A minibinder against holo-ACP synthase

The starting design is a 72-residue minibinder that lays a three-stranded sheet against a largely helical patch of holo-ACP synthase from Euryarchaeota. All structures and binding effects described here are computed, not measured.

Target sequence: MLENNYRVPKFSIGIDIEMIERFEKYSLESHKKELERIFTQSELFYCFSKKNHAPCLCGRFCAKEAIIKAFSSFEQSFISFADIEIVNEDKKGPRVKIIGKQFTTDFLDRIEIKISISHTAQTAVSNALVLYWCDM

Starting binder: MTIEEFAELTGFDPDIVAKIKAGNERALRKDGYRLSRQINEDEGLALLQIFDENGDEVAAAVLTSEDYRELR

Here is the predicted structure of the unmutated complex.
Amino acid sequence: MLENNYRVPKFSIGIDIEMIERFEKYSLESHKKELERIFTQSELFYCFSKKNHAPCLCGRFCAKEAIIKAFSSFEQSFISFADIEIVNEDKKGPRVKIIGKQFTTDFLDRIEIKISISHTAQTAVSNALVLYWCDM
Amino acid sequence: MTIEEFAELTGFDPDIVAKIKAGNERALRKDGYRLSRQINEDEGLALLQIFDENGDEVAAAVLTSEDYRELR
């Protein structure tokens, strides 16, 4: 609030949960086209660079689903997996980048997206908070 | 995917494609592009990215073959 000159944003929340086991079958050799419908090249490189890619993929899938659910509350353009990139920063946690070309710079400057990803050995969960700073 | 295949799939003009195929980072930078390479030798993976002058990613590919050795 203090950062936005007394504007009150519209906001929405999304959450998603998924079994990590769902992602254990995937490999870049056999499933690249299927994976590319959901994940960016950078996300695939990051997750498949780990000993076990499944928690990483599952968490990012949950994050993107949570974002999509949060967006459904706005009157804005439809958003899909291909429009979203989860970017890793070691000490800051994951960040969200909207890469869909249908979104204008003006719209992107008004939107703020926060996520959190957590998992157990078996389940990943993510929430998303989407803030939209509109002028009245 | 090979570096050659990636370069052809970018959709750039033939001059830029040739520079990507050659790994000519200096020439690409003069044209306003930055070629980035990340290599994970233990997992046999590489990430090739092209950024424009604004820092926006305009092309990327994950490489899973021995072709990633050419990125060193």
């Amino acid at each position: 609030m203090l950062e936005n000159n007394y504007r009150v944003p519209k906001f929405s929340i999304g959450i998603d949960i998924e079994m990590i086991e769902r992602f254990e079958k995937y490999s870049l050799e056999s499933h690249k086209k299927e994976l590319e419908r959901i994940f960016t090249q950078s996300e695939l490189f990051y997750c498949f660079s780990k000993k076990n890619h499944a928690p990483c993929l599952c968490g990012r899938f949950c994050a993107k689903e949570a974002i999509i659910k949060a967006f459904s509350s706005f009157e804005q353009s439809f958003i899909s997996f291909a429009d979203i990139e989860i970017v890793n920063e070691d000490k800051k946690g994951p960040r969200v980048k909207i890469i869909g070309k249908q979104f204008t710079t003006d719209f992107l400057d008004r939107i703020e997206i926060k996520i959190s990803i957590s998992h157990t050995a078996q389940t990943a969960v993510s929430n998303a908070l989407v803030l939209y700073w509109c002028d009245m | 995917m090979t570096i050659e295949e990636f370069a052809e799939l970018t959709g750039f003009d033939p001059d830029i494609v040739a520079k990507i195929k050659a790994g000519n980072e200096r020439a690409l930078r003069k044209d306003g592009y930055r070629l980035s390479r990340q290599i994970n030798e233990d997992e046999g993976l590489a990430l090739l990215q092209i950024f424009d002058e604004n820092g926006d990613e305009v092309a990327a590919a994950v490489l899973t073959s021995e072709d990633y050795r050419e990125l060193r």

The target's F45 lies at the centre of the patch, surrounded by binder Q38 and N40 on the first strand, L45 and L47 on the second, and V62 on the third. Binder N40 and Q49 hydrogen-bond to target S49 and S42 respectively, and V62 makes backbone hydrogen bonds with target K32 and Q41. Binder E57 sits near the like-charged target E85. Every substitution is in the binder, and each mutant is compared with the reference, the highest-ranked design up to that point.

N40->H sends computed binding sharply down. The asparagine, on the first strand, rests against target F45 and hydrogen-bonds to target S49. Histidine touches both but loses the bond, probably because its ring cannot place a polar atom where the small amide does.

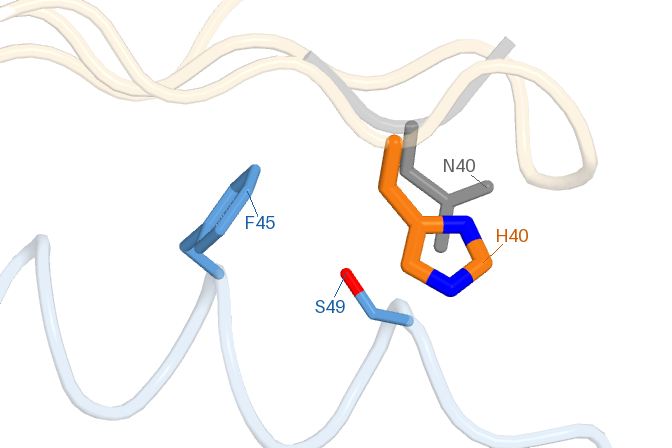
N40->H beside target F45 and S49, with the old side chain gray, the new one orange and target residues blue. In every panel, a dashed line is a polar contact in that particular model; only those that persist from model to model count as bonds in the text.

V62->N is expected to hurt badly. Valine lies against target F45 at the point where the third strand makes its backbone bonds to target K32 and Q41. With asparagine, the binder has no reliable placement. A polar amide is plausibly costly to bury beside an aromatic ring, and it suits a strand less well than valine.

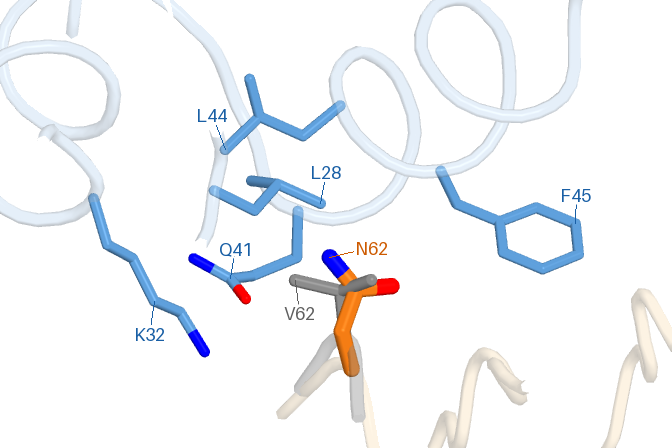
V62->N, laid onto the earlier pose, with target L28, K32, Q41, L44 and F45.

With Q38->A + L47->M, predicted binding falls steeply. In the reference, Q38 leans on target F45, while L47 spans target Q41, S42 and F45. The mutant yields no trustworthy complex. Shortening one side chain and making the other more flexible may loosen the fit around the ring, but their shares cannot be separated.

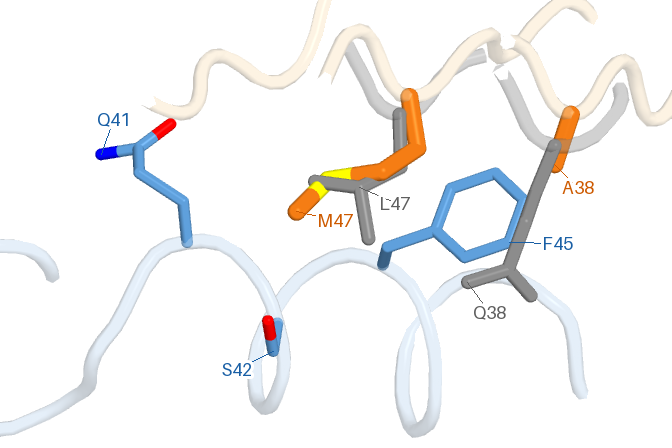
Q38->A + L47->M near target Q41, S42 and F45.

I39->E + E43->N is expected to help. Position 39 only grazes target F45 with either side chain. In the adjoining loop, N43 keeps the glutamate's contact with target S49 and adds a hydrogen bond to the backbone of target F48, while binder N40 now also rests against S49. A short, neutral amide suits an exposed backbone group, so the new bond is a plausible cause, although neither substitution is tested alone. This mutant becomes the reference.

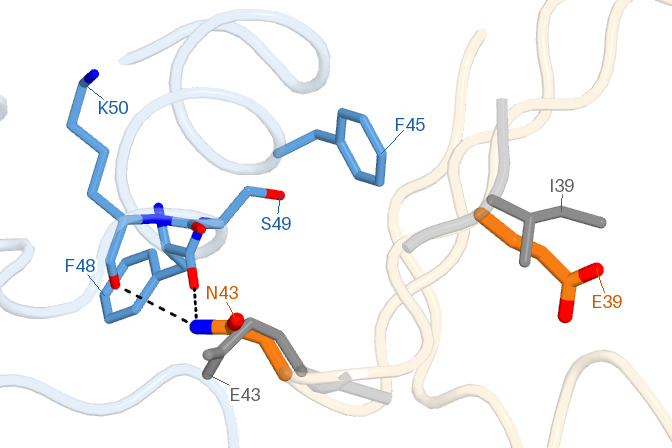
I39->E + E43->N with target F45, F48, S49 and K50.

Computed binding goes far down for Q38->A + L45->E, and no dependable pose emerges. In the reference, binder L45 sits on the second strand among target L28, F45 and F48, an entirely nonpolar group. A carboxylate would be poorly solvated there, though the simultaneous loss of the Q38 side chain beside target F45 could also contribute.

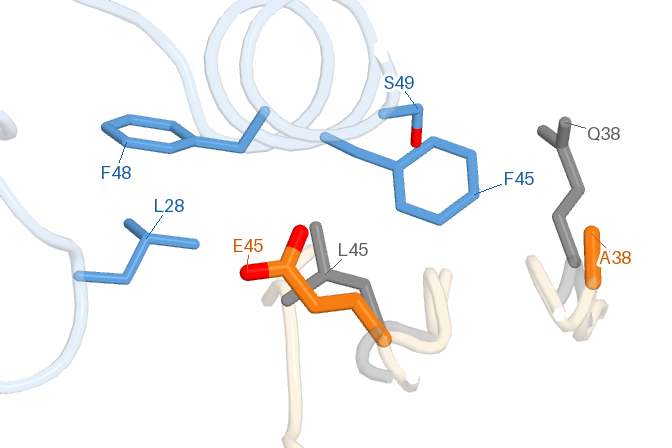
Q38->A + L45->E, laid onto the earlier pose, with target L28, F45, F48 and S49.

L47->T + A61->L brings a large predicted loss, leaving the binder's position uncertain. Threonine is shorter and more polar than the leucine that covers target Q41, S42 and F45. On the third strand, a bulky leucine replaces an alanine that just brushes target Q41. A gap at one site or crowding at the other could be responsible.

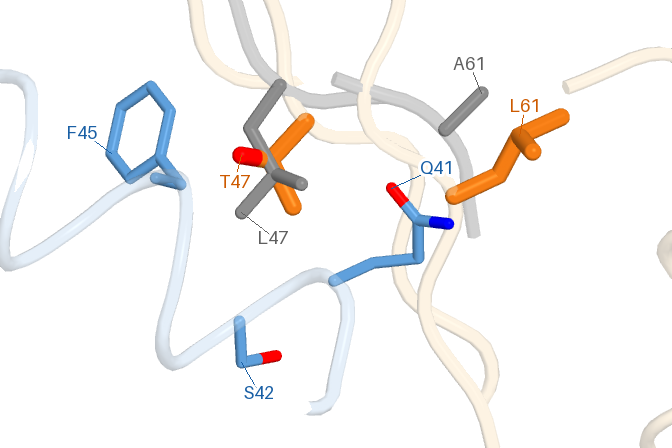
L47->T + A61->L near target Q41, S42 and F45.

N40->F + L45->F is also expected to hurt severely, and the complex cannot be placed with confidence. In the reference, N40 hydrogen-bonds to both the side chain and the backbone of target S49, which a phenyl ring cannot do. The other new ring must fit where leucine meets target L28, F45 and F48.

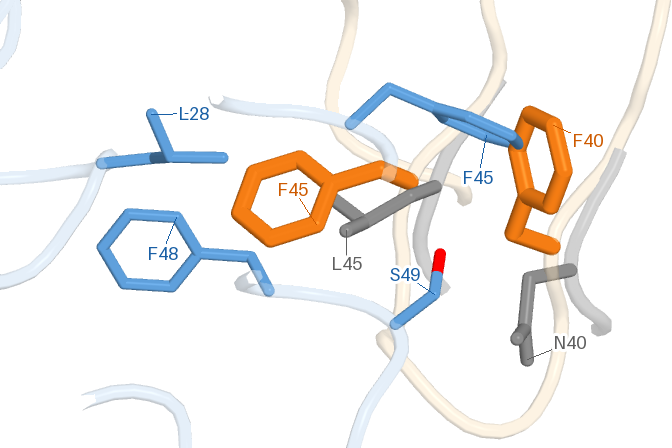
N40->F + L45->F, laid onto the earlier pose, with target L28, F45, F48 and S49.

Under L45->S + V62->L, computed binding goes down. Serine gives up the leucine's nonpolar contacts and scarcely reaches target F45, and binder N43 slips off target S49. L62 keeps its backbone bonds and its contacts with target L28 and F45, and spreads onto target K32, Q41 and L44. The likeliest reading is that this wider reach does not repay the space emptied at position 45.

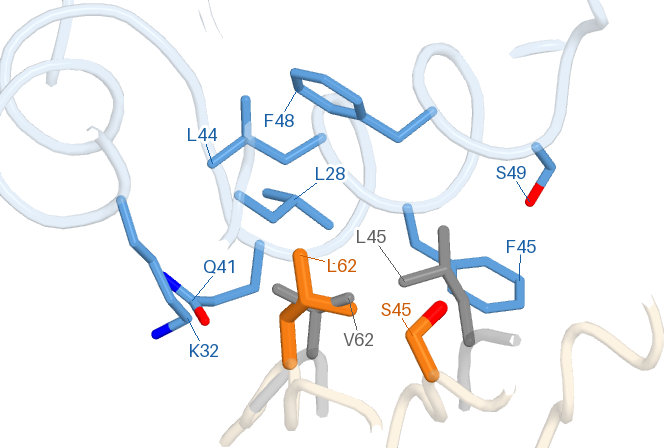
L45->S + V62->L with target L28, K32, Q41, L44, F45, F48 and S49.

L45->F alone lowers predicted binding. The ring retains target L28, F45 and F48 and reaches target E29, while binder N43 gains a bond to the backbone of target S49. These additions do not explain the loss; leucine's shape may simply fit better. The drop is milder than with N40->F included, which suggests that the substitution at position 40 adds damage of its own.

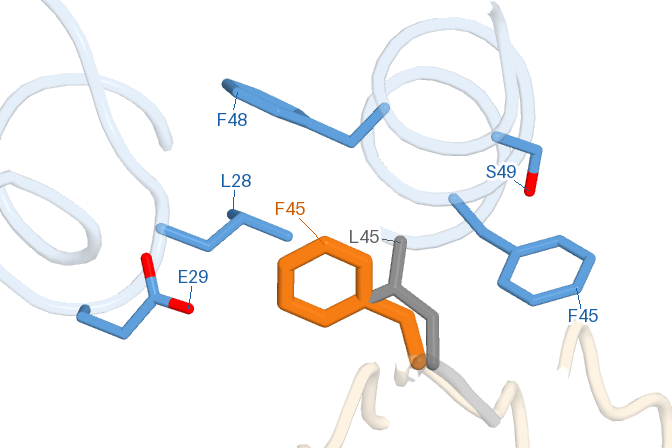
L45->F with target L28, E29, F45, F48 and S49.

With F6->L, computed binding goes up. This position is in the binder's first helix, and neither side chain makes lasting contact with the target. Elsewhere, binder V62 gains contact with target L44, while binder N40 leaves target F45 and binder N43 no longer rests on target S49. The effect is presumably indirect, perhaps a small adjustment in how the helix supports the sheet. L6 joins E39 and N43 in the reference.

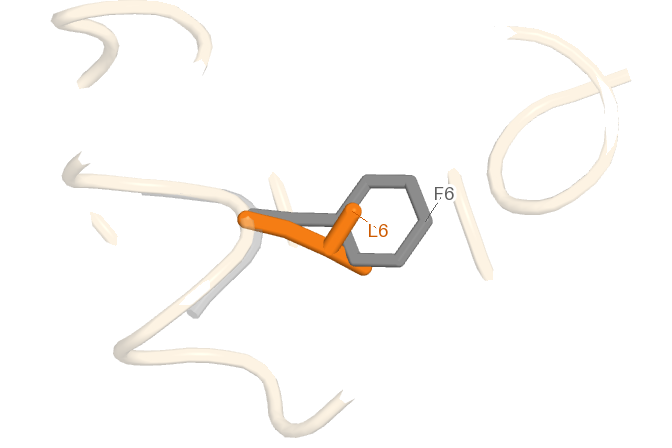
F6->L, with no target residue near enough to be drawn.

L45->R is expected to hurt. Arginine still touches target L28, forms a salt bridge with target E29 and hydrogen-bonds to the backbone of target F48, but it abandons leucine's packing against target F45 and F48. Binder N40 and N43 also lose their bonds to the target backbone. An exposed salt bridge appears to be poor compensation for covering the aromatic rings.

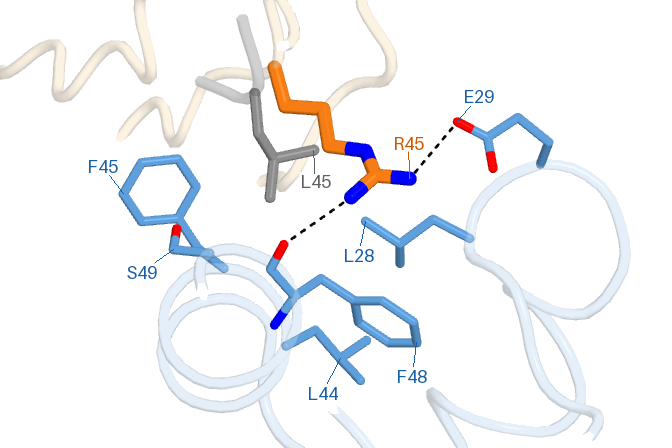
L45->R with target L28, E29, L44, F45, F48 and S49.

Predicted binding declines with A46->W. On the second strand, tryptophan is as marginal to target F45 as alanine, and the only gain is binder N40 touching that ring again. The contacts leave the result unexplained. Since strand side chains alternate faces, position 46 probably points into the binder, where bulk could disturb the fold.

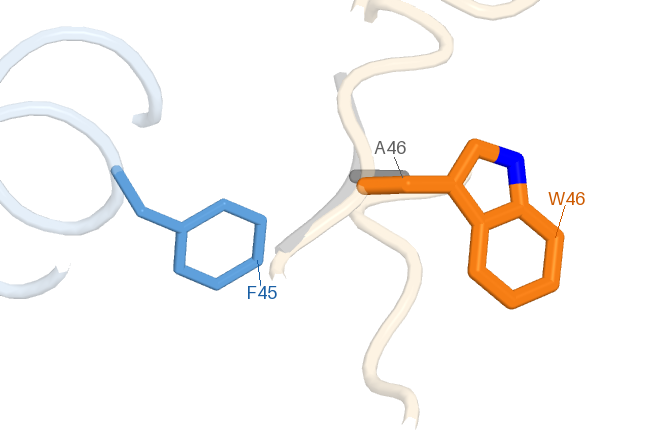
A46->W near target F45.

A61->V drives computed binding far down. Alanine skims target Q41, and valine adds only a faint touch on target K32, too little to account for the drop. The branched side chain may crowd its surroundings and strain the strand next to the backbone bonds of binder V62.

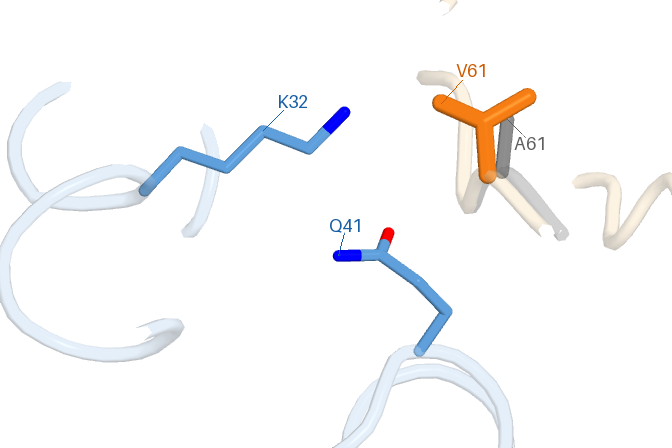
A61->V near target K32 and Q41.

For L45->I + L47->M, computed binding goes down. I45 stays on target F45 and F48 but trades target L28 for S49, and M47 loses target Q41. Binder N43 gains bonds to the backbone of target S49 and K50, and binder E57 moves away from target E85. However, binder N40 and Q49 lose their bonds to the side chains of target S49 and S42. Together, these conservative changes seem to shift the sheet's seating.

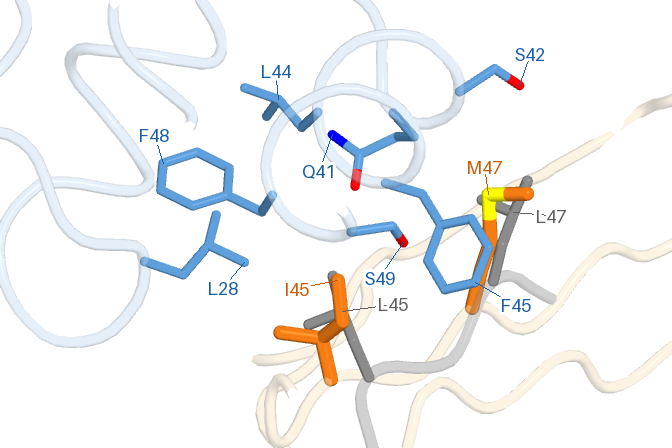
L45->I + L47->M with target L28, Q41, S42, L44, F45, F48 and S49.

E39->F + N43->W is expected to hurt greatly. The binder adopts a different pose, in which position 39 still only grazes target F45. W43 gives up the asparagine's bond to the backbone of target F48 and lies among target L28, K32, Q41, L44 and F45, the residues that binder V62 meets in the reference. The indole may compete for that site and draw the binder out of register.

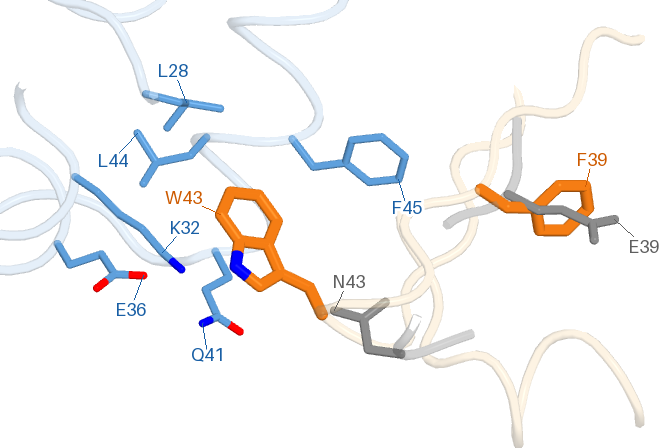
E39->F + N43->W, with the old binder laid onto the new pose, beside target L28, K32, E36, Q41, L44 and F45.

L47->F reduces predicted binding. Phenylalanine touches the same target residues as leucine, Q41, S42 and F45, but the neighbouring binder Q49 loses its hydrogen bond to S42. Binder N40 shifts its packing from target S49 to F45, and binder N43 gains contact with S49 and a bond to the backbone of target K50. As with methionine here, the loss at S42 suggests that leucine's shape helps keep nearby polar groups aligned.

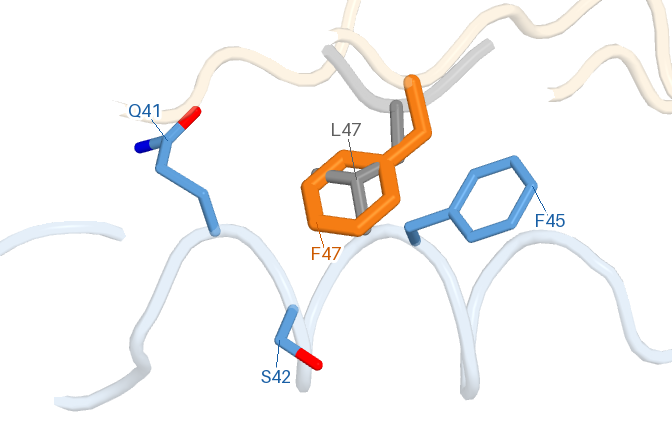
L47->F with target Q41, S42 and F45.

E39->D + N40->K produces a steep fall in computed binding. D39 withdraws from the target, which E39 hardly reaches anyway. K40 lies against target F45 and S49 without the asparagine's hydrogen bonds, and binder N43 switches its backbone partner from target F48 to S49. Lysine is probably too long to bond as the amide does, echoing the histidine result, though D39 may share the cost.

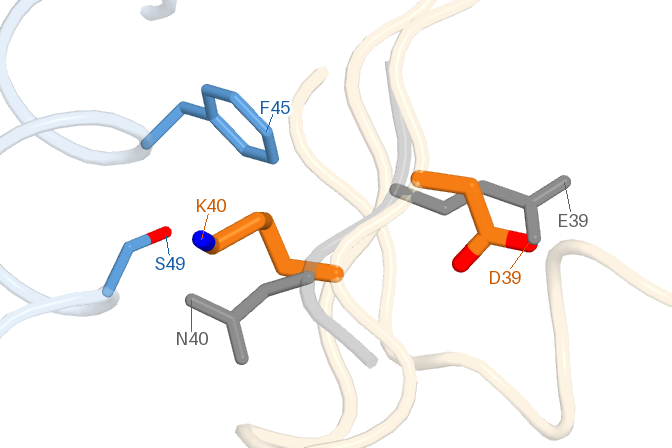
E39->D + N40->K with target F45 and S49.

With A61->H, predicted binding goes down by a wide margin. Histidine exchanges alanine's light touch on target Q41 for packing and a hydrogen bond with target K32, so the contacts alone do not explain the outcome. Every larger residue tried at position 61, alone or in a pair, accompanies a large loss, which suggests a tight limit on size.

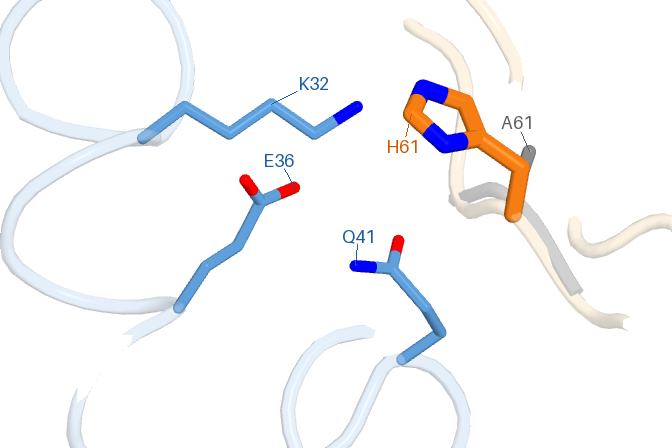
A61->H with target K32, E36 and Q41.

The best design overall carries F6->L + I39->E + E43->N. Its modelled interface is confident, and its predicted binding is far better than that of the starting design.

Final binder: MTIEELAELTGFDPDIVAKIKAGNERALRKDGYRLSRQENEDNGLALLQIFDENGDEVAAAVLTSEDYRELR

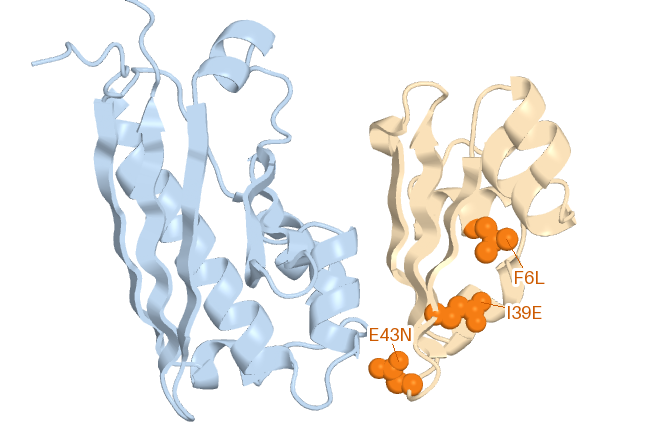
The whole final complex, with the target pale blue, the binder pale orange and the side chains that differ from the start as orange spheres.

For this target, the predictions favor medium-sized aliphatic side chains fitted around its F45. Binder L45 covers target L28, F45 and F48, and binder L47 covers target Q41, S42 and F45. Binder V62 meets target L28, L44 and F45 while making backbone bonds with target K32 and Q41. Binder Q38, A60 and T64 extend the contact at target F45, Q41 and E29 respectively, although their individual worth is not established.

At the rim, the predictions favor neutral amides: binder N40 for target S49, binder N43 for the backbone of target F48, and binder Q49 for target S42. Behind the interface, they prefer leucine to phenylalanine at binder position 6, and alanine at 46 and 61. The changes to avoid are charged or polar side chains at binder positions 45 and 62, aromatic rings in place of the leucines at 45 and 47, larger residues at 40, and added bulk at 46 or 61, even when these offer new contacts.